# Minibinder design against a LytTr DNA-binding domain

The binder covers a target surface built mostly from β-strands and their connecting loops, where aromatic and aliphatic side chains lie among charged ones. The target is a LytTr DNA-binding domain-containing protein from Geosporobacter subterraneus, and the binder is a 69-residue minibinder.

Target sequence: MKPFSEERLDITIQRLRKGCTHKLASYDYNQEKMLDCFVNLKLMDKIAVWDQEKIKIIDFQEILYVTVEGRQSVIITEFGRFFVHLNLKELEVKLPKEKFFRTHRAFIINLENIDEISLWFNNTFVVRMKNCRDEIPVSRTFVKEFRNAIGL

Starting binder sequence: MREFDVDGAHVELYPDDDDPTLWMLIIRFPDGERLRSPIRPPARAAGNLDKLSEEEARAGIREAIRRYQ

Predicted starting complex, target first:
Amino acid sequence: MKPFSEERLDITIQRLRKGCTHKLASYDYNQEKMLDCFVNLKLMDKIAVWDQEKIKIIDFQEILYVTVEGRQSVIITEFGRFFVHLNLKELEVKLPKEKFFRTHRAFIINLENIDEISLWFNNTFVVRMKNCRDEIPVSRTFVKEFRNAIGL
Amino acid sequence: MREFDVDGAHVELYPDDDDPTLWMLIIRFPDGERLRSPIRPPARAAGNLDKLSEEEARAGIREAIRRYQ
């Protein structure tokens, strides 16, 4: 028995299926249900990522920023750090461009979670996310587009 | 990359590949908390990690830790 709003999730899935019904006839029913779940989670402002042997579901609004540690991308949230197999270019494609911005070759930030923007040397910026003391650079390559994205 | 142990915290220092005025500290505190903080290197060390003295590095690290509190 699922402890959370299964009835409400089913209603949401049904609404989203109306937009995707033309493709459903080509899949097995069980695989169709799994694919619908992933599609619906993405349409519900969530991203599913593989963490070794599990799928972790992360709300976009929980994401503060994404960076690289060693050879892996890591999603930073208020509640934890989640290493993922996708590189930043691939994550940039999966994250909605209206909410996420690549500020640096090693950073993507969630524009909705910006708390402060400070000037850095050479007319660049450093960004601090809500409830986070980390400071994230906006490199020279991205500064012009960043100013446009946030109305500076 | 350079590493330091300061007041029980483990610190990694990374120069930025593109901006010589930007170096990043990653500080791991004993309680498991982490902090990313930029620092600006002194002009003589910009672009060259080896020109930053141990004393200068530790001073910058302690300043970043003080601001964090």
């Amino acid at each position: 028995m699922k402890p959370f709003s299964e009835e409400r999730l089913d209603i949401t899935i049904q609404r989203l299926r109306k937009g995707c019904t033309h493709k459903l006839a080509s899949y097995d029913y069980n695989q169709e249900k799994m694919l619908d779940c992933f599609v619906n989670l993405k349409l519900m402002d969530k991203i599913a990522v593989w963490d070794q042997e599990k799928i972790k579901i992360i709300d976009f609004q929980e994401i503060l920023y994404v960076t690289v540690e060693g050879r892996q991308s890591v999603i930073i949230t208020e509640f934890g750090r989640f290493f993922v197999h996708l590189n930043l270019k691939e994550l940039e494609v999966k994250l909605p461009k209206e909410k996420f911005f690549r500020t640096h070759r090693a950073f993507i930030i969630n524009l909705e979670n910006i708390d402060e923007i400070s000037l850095w040397f050479n007319n660049t910026f450093v960004v601090r996310m809500k409830n986070c003391r980390d400071e994230i650079p906006v490199s020279r390559t991205f500064v012009k587009e960043f100013r446009n994205a946030i109305g500076l | 990359m350079r590493e330091f142990d300061v007041d029980g915290a483990h610190v990694e220092l990374y120069p930025d590949d593109d901006d010589p005025t930007l170096w990043m500290l990653i500080i791991r505190f004993p309680d498991g908390e982490r902090l990313r903080s930029p620092i600006r290197p002194p002009a003589r060390a910009a672009g060259n990690l080896d020109k930053l003295s141990e004393e200068e590095a530790r001073a910058g690290i302690r300043e970043a830790i003080r601001r964090y509190q």

All structures and binding effects described here come from computation, and none has been measured in a laboratory. Each design makes one substitution in the incumbent, the best binder so far.

## The fourth strand and its neighbouring loop

With glutamine in place of Arg36, on the binder's fourth strand, predicted affinity comes out far behind that of the starting design. The arginine hydrogen-bonds to target Tyr65 and forms a salt bridge with Glu69, while its backbone pairs with that of Glu135. Shorter, neutral glutamine cannot form the bridge, but the variant has no reliably modelled complex, so the cause is uncertain.

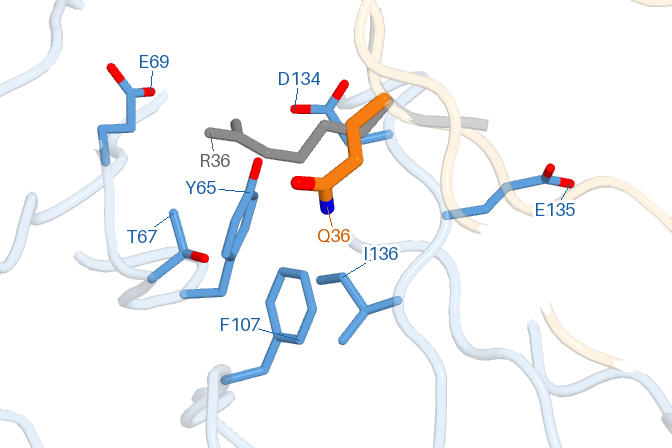
Glutamine (orange) in place of binder Arg36 (gray), with target residues including Tyr65, Glu69 and Asp134 in blue. These views use one predicted model apiece and draw its polar contacts as dashes; the discussion ignores those that don't recur across predictions.

Swap in asparagine for Arg40, in the loop after that strand, and the binder is predicted to bind more strongly. Both side chains rest against target Trp120 and Phe121, so the contacts do not explain the gain. A small, neutral residue may simply sit more comfortably by these rings. This design becomes the incumbent.

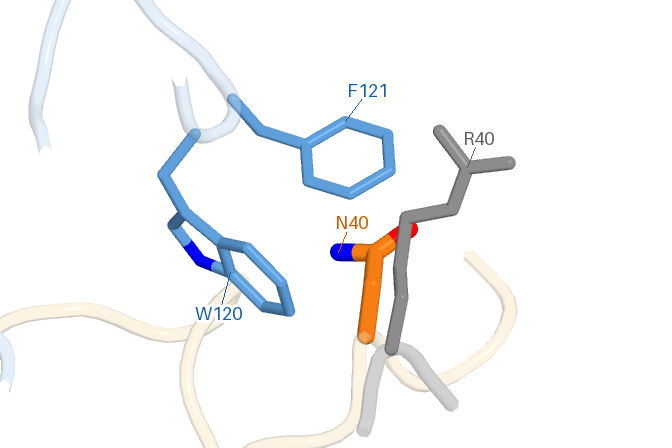
Asparagine in place of binder Arg40, with target Trp120 and Phe121.

As for glutamine in place of Arg36 with Asn40 now present, the modelled binding is worse. Glutamine keeps the backbone hydrogen bonds and the contact with target Phe107 and Asp134, and adds a bond to the Glu135 backbone. That apparently does not repay the loss of arginine's interactions with Tyr65 and Glu69.

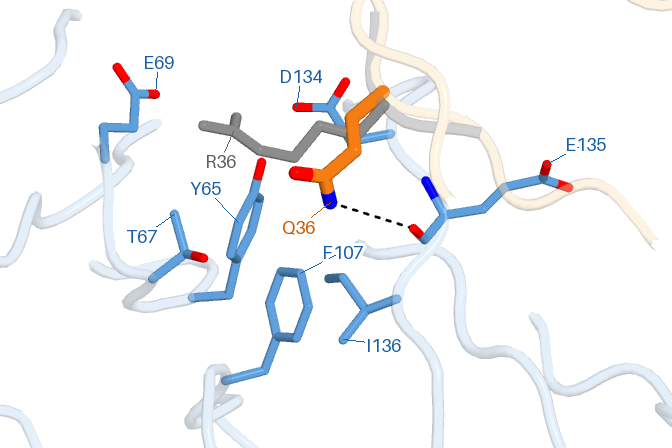
Glutamine in place of binder Arg36, with target Tyr65, Glu69, Phe107, Asp134 and Glu135.

Modelling alanine in place of Arg34, earlier in the strand, suggests poorer binding. The arginine forms a salt bridge with target Glu69 and lies against Arg81 despite their like charges. Alanine loses both interactions and only grazes Asp134, and binder Arg36 stops packing against target Tyr65. Removing the possible repulsion seems not to cover these losses.

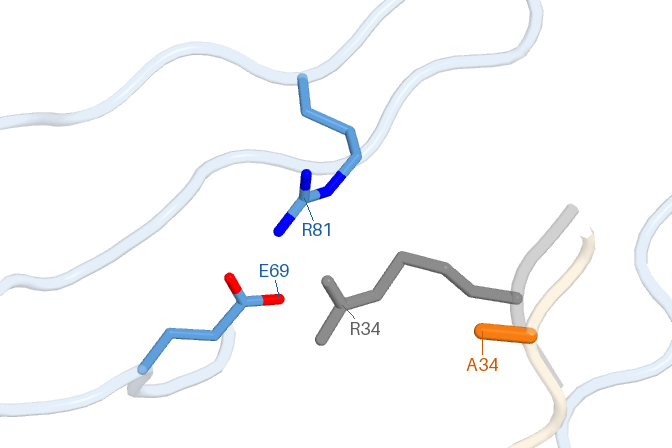
Alanine in place of binder Arg34, with target Glu69 and Arg81.

## The acidic loop and the sheet

Introduced into the binder's acidic loop, glutamine in place of Asp18 is a predicted setback for binding. Aspartate only brushes target Arg105, and glutamine makes equally faint contact with Thr141. The contacts explain little, though losing a negative charge near Arg105 may matter.

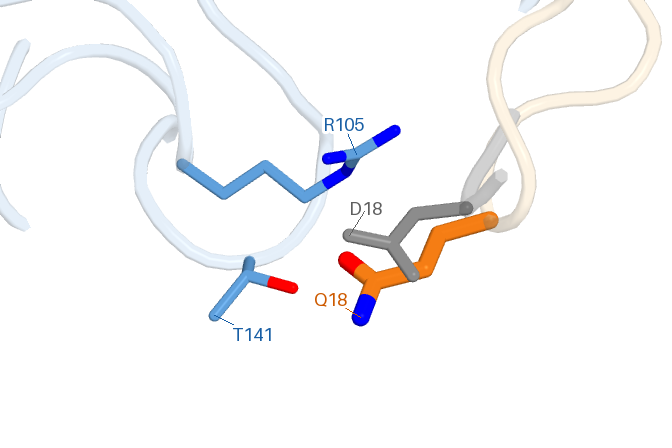
Glutamine in place of binder Asp18, with target Arg105 and Thr141.

The design with leucine in place of Arg36 is expected to bind about as well as the incumbent. Leucine keeps the backbone hydrogen bonds and the packing against target Phe107 and Asp134, but gives up Tyr65 and Glu69, while binder Arg34 no longer leans on target Arg81. Its hydrophobic bulk may suit Phe107 well enough to compensate, as glutamine's polar amide would not. The incumbent keeps Arg36.

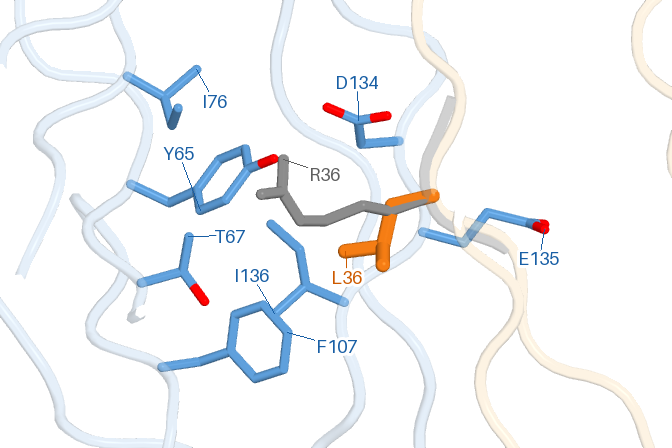
Leucine in place of binder Arg36, with target Tyr65, Ile76, Phe107 and Asp134.

With isoleucine in place of Arg34, computed affinity falls behind the incumbent's. Isoleucine still lies against target Arg81 but cannot pair with Glu69. Alanine also lacks that salt bridge, which points to the charge pair as the valuable part of Arg34.

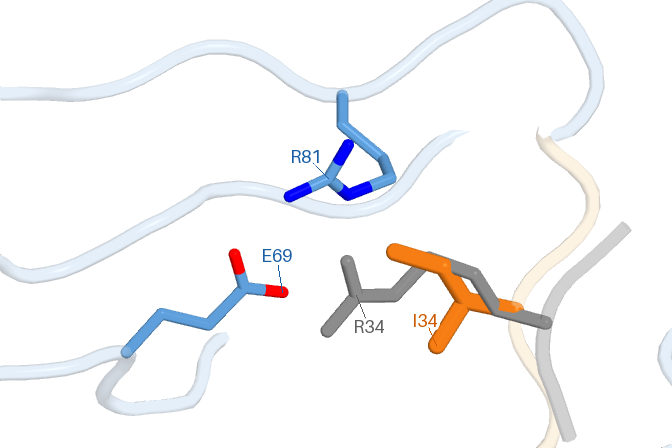
Isoleucine in place of binder Arg34, with target Glu69 and Arg81.

Put histidine in place of Pro38, further along the fourth strand, and the prediction is a weaker binder. Proline nestles against target Trp120, Val126 and Glu135. Histidine keeps Trp120 and gains backbone and side-chain hydrogen bonds to Glu135, but loses Val126. Nonpolar contact appears to be worth more here than the added polar bonds.

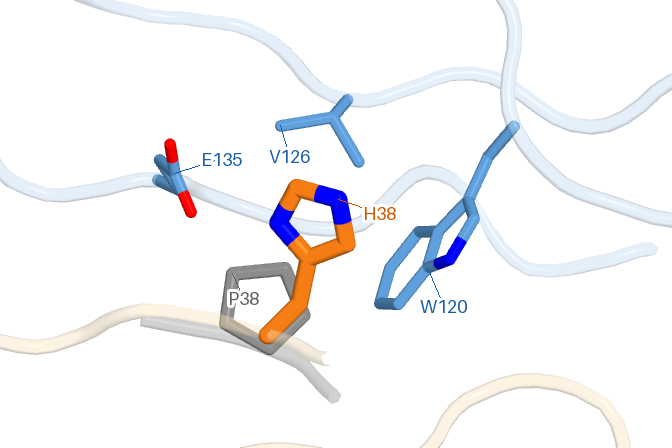
Histidine in place of binder Pro38, with target Trp120, Val126 and Glu135.

As for glutamate in place of Asp16, in the acidic loop, the design is predicted to bind worse. The longer side chain keeps the hydrogen bond to target His104 and adds packing against it, and binder Arg36 gains a salt bridge with target Asp134. These apparent gains leave the result unexplained.

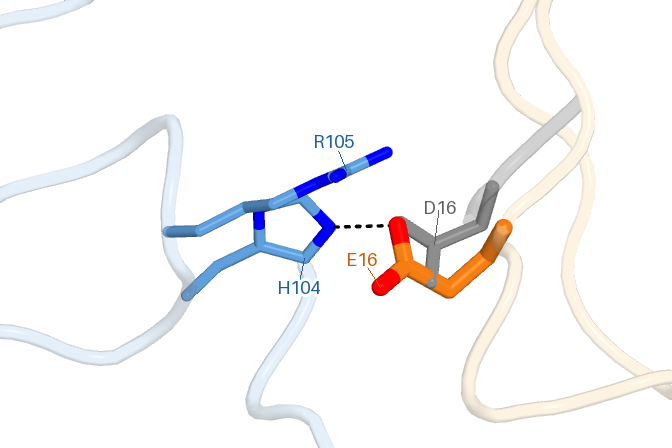
Glutamate in place of binder Asp16, with target His104 and Arg105.

Calculations on aspartate in place of Leu35, in the fourth strand, suggest far poorer binding. Leucine lies against target Arg133. An acid might seem a natural partner for that arginine, yet the variant cannot be placed on the target with confidence. The loss of a hydrophobic side chain is a plausible cause, perhaps compounded by aspartate's poor fit to β-strands.

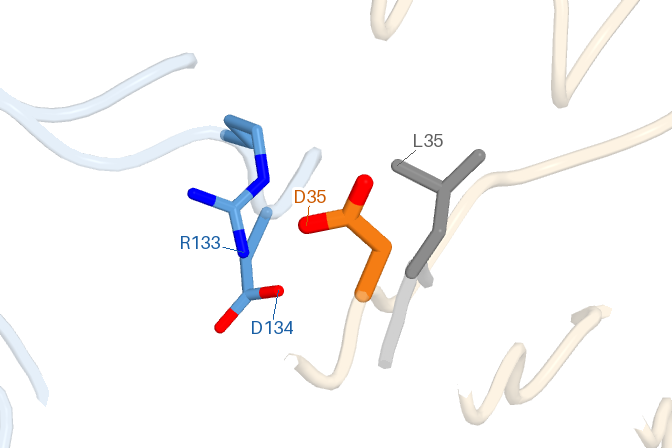
Aspartate in place of binder Leu35, with target Arg133 and Asp134.

On the binder's third strand, tyrosine in place of Met24 is a large setback for predicted binding. Methionine rests on target Pro137, whereas the tyrosine design yields no dependable bound structure. A rigid ring may be too bulky for a space that flexible methionine can adapt to.

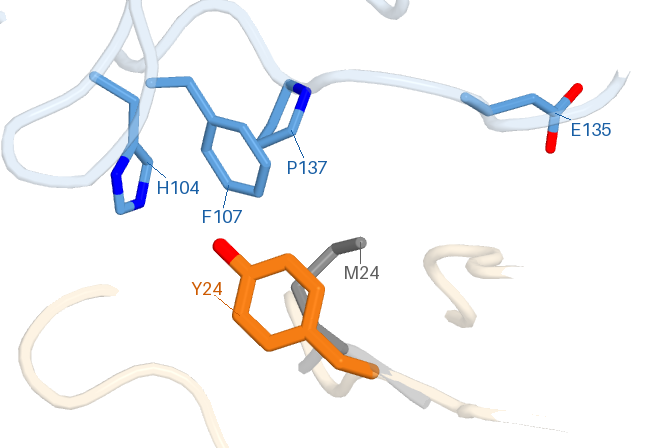
Tyrosine in place of binder Met24, with target His104, Phe107, Glu135 and Pro137.

## Around target Trp120 and the Arg133–Glu135 loop

The design with isoleucine in place of Pro38 is predicted to be a far better binder than the incumbent. Isoleucine keeps proline's contacts with target Trp120, Val126 and Glu135 and adds a backbone hydrogen bond to Glu135, plausibly through the amide hydrogen that proline lacks. Histidine gains such a bond too, so the benefit probably comes from combining it with nonpolar packing. Elsewhere, binder Thr21 gains a hydrogen bond to target Trp120, and binder Arg36 loses its hold on target Tyr65. This design, carrying Ile38 and Asn40, becomes the incumbent.

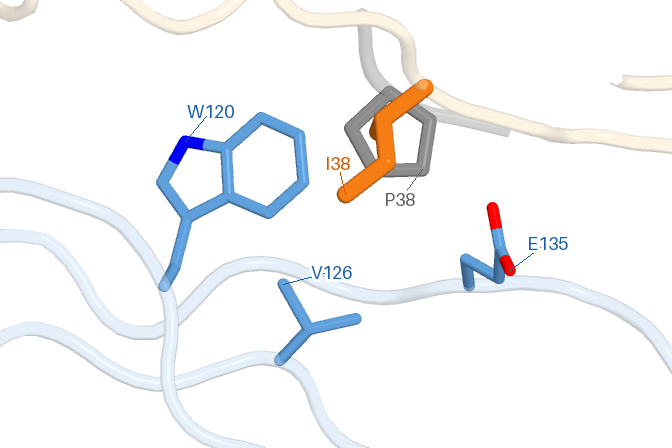
Isoleucine in place of binder Pro38, with target Trp120, Val126 and Glu135.

With lysine in place of Leu35, modelled affinity comes out far behind the new incumbent's. The packing against target Arg133 disappears, and lysine only skims Asp134. Target Pro137 also trades its contact with binder Met24 for one with Ile38. Repulsion from Arg133 may contribute, but since both charges fare badly here, losing leucine's nonpolar surface is the likelier shared cause.

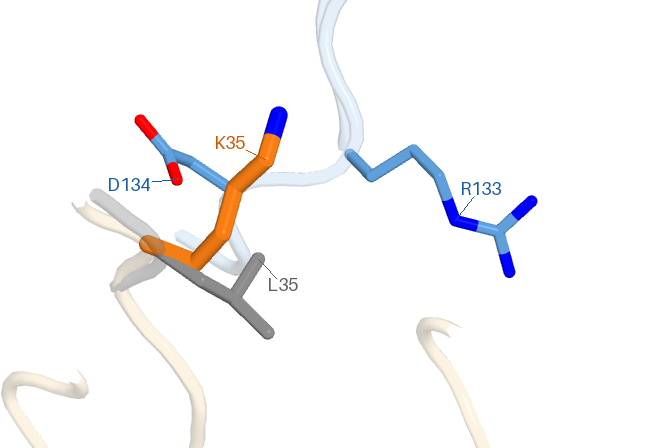
Lysine in place of binder Leu35, with target Arg133 and Asp134.

Swap in lysine for Arg36 and the binder is expected to be weaker. In this incumbent the arginine has no salt bridge with target Glu69, and lysine reproduces its packing against Phe107 and Asp134 and its backbone bonds to Asp134 and Glu135. The contacts do not account for the drop, but positive charge alone is evidently not enough.

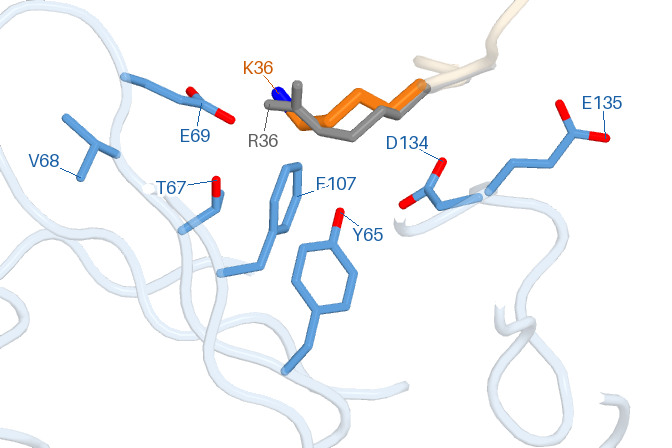
Lysine in place of binder Arg36, with target Glu69, Phe107, Asp134 and Glu135.

As for aspartate in place of Arg36, predicted binding ends up far worse, and no trustworthy arrangement of the complex emerges. A short acid would probably offer target Phe107 little of arginine's packing surface, while bringing negative charge close to Glu69, Asp134 and Glu135.

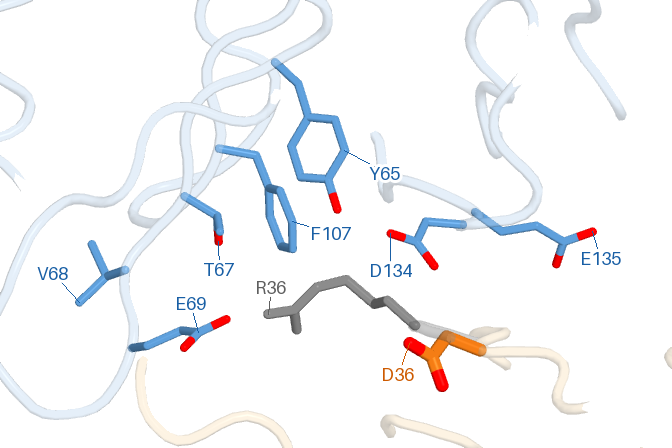
Aspartate in place of binder Arg36, with target Glu69, Phe107, Asp134 and Glu135.

Modelling isoleucine in place of Thr21, in the loop before the third strand, suggests poorer binding. Threonine hydrogen-bonds to target Trp120 and touches Phe121. Isoleucine keeps Phe121 and reaches Asn122, but the hydrogen bond goes, as does the packing of binder Leu22 against Trp120. The hydroxyl seems more useful here than extra nonpolar bulk.

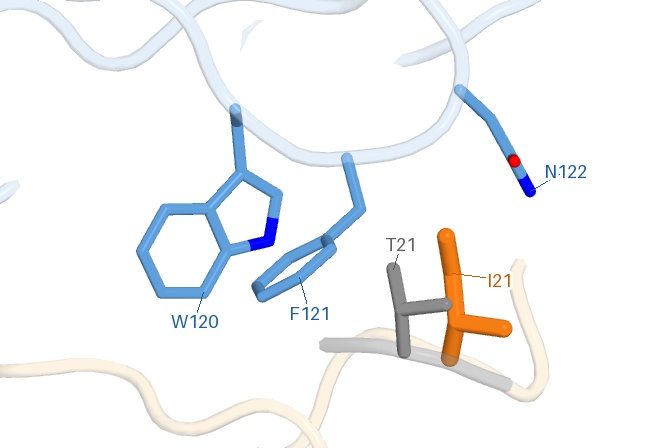
Isoleucine in place of binder Thr21, with target Trp120, Phe121 and Asn122.

## The whole interface

The best design overall has isoleucine in place of Pro38 and asparagine in place of Arg40. It is predicted to bind far better than the starting design, with a confidently modelled interface.

Final binder sequence: MREFDVDGAHVELYPDDDDPTLWMLIIRFPDGERLRSIINPPARAAGNLDKLSEEEARAGIREAIRRYQ

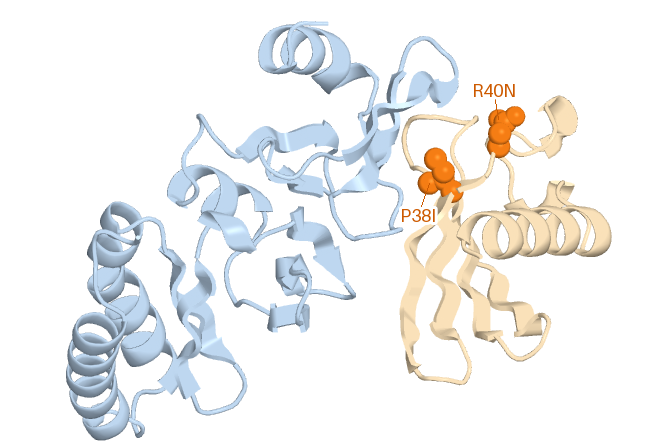
The final complex, with the target in pale blue, the binder in pale orange and the substituted side chains, Ile38 and Asn40, as orange spheres.

The predictions favor a binder whose fourth strand makes backbone hydrogen bonds with target Asp134 and Glu135. Along that strand, they favor arginine at 34 to pair with target Glu69, leucine at 35 against Arg133, and arginine at 36 against Phe107, where leucine does about as well in the Pro38 background. Binder position 38 does best with a branched hydrophobic residue that covers target Trp120 and Val126 and leaves its backbone free to bond.

Around the strand, the preferred binder residues are neutral asparagine at 40 and hydrogen-bonding threonine at 21 beside target Trp120 and Phe121, flexible methionine at 24 on target Pro137, and aspartates at 16 and 18 near target His104 and Arg105. The predictions disfavor removing the charge at binder position 34, glutamine or lysine at 36, and histidine at 38. They weigh heavily against a charged residue at 35, aspartate at 36 and tyrosine at 24.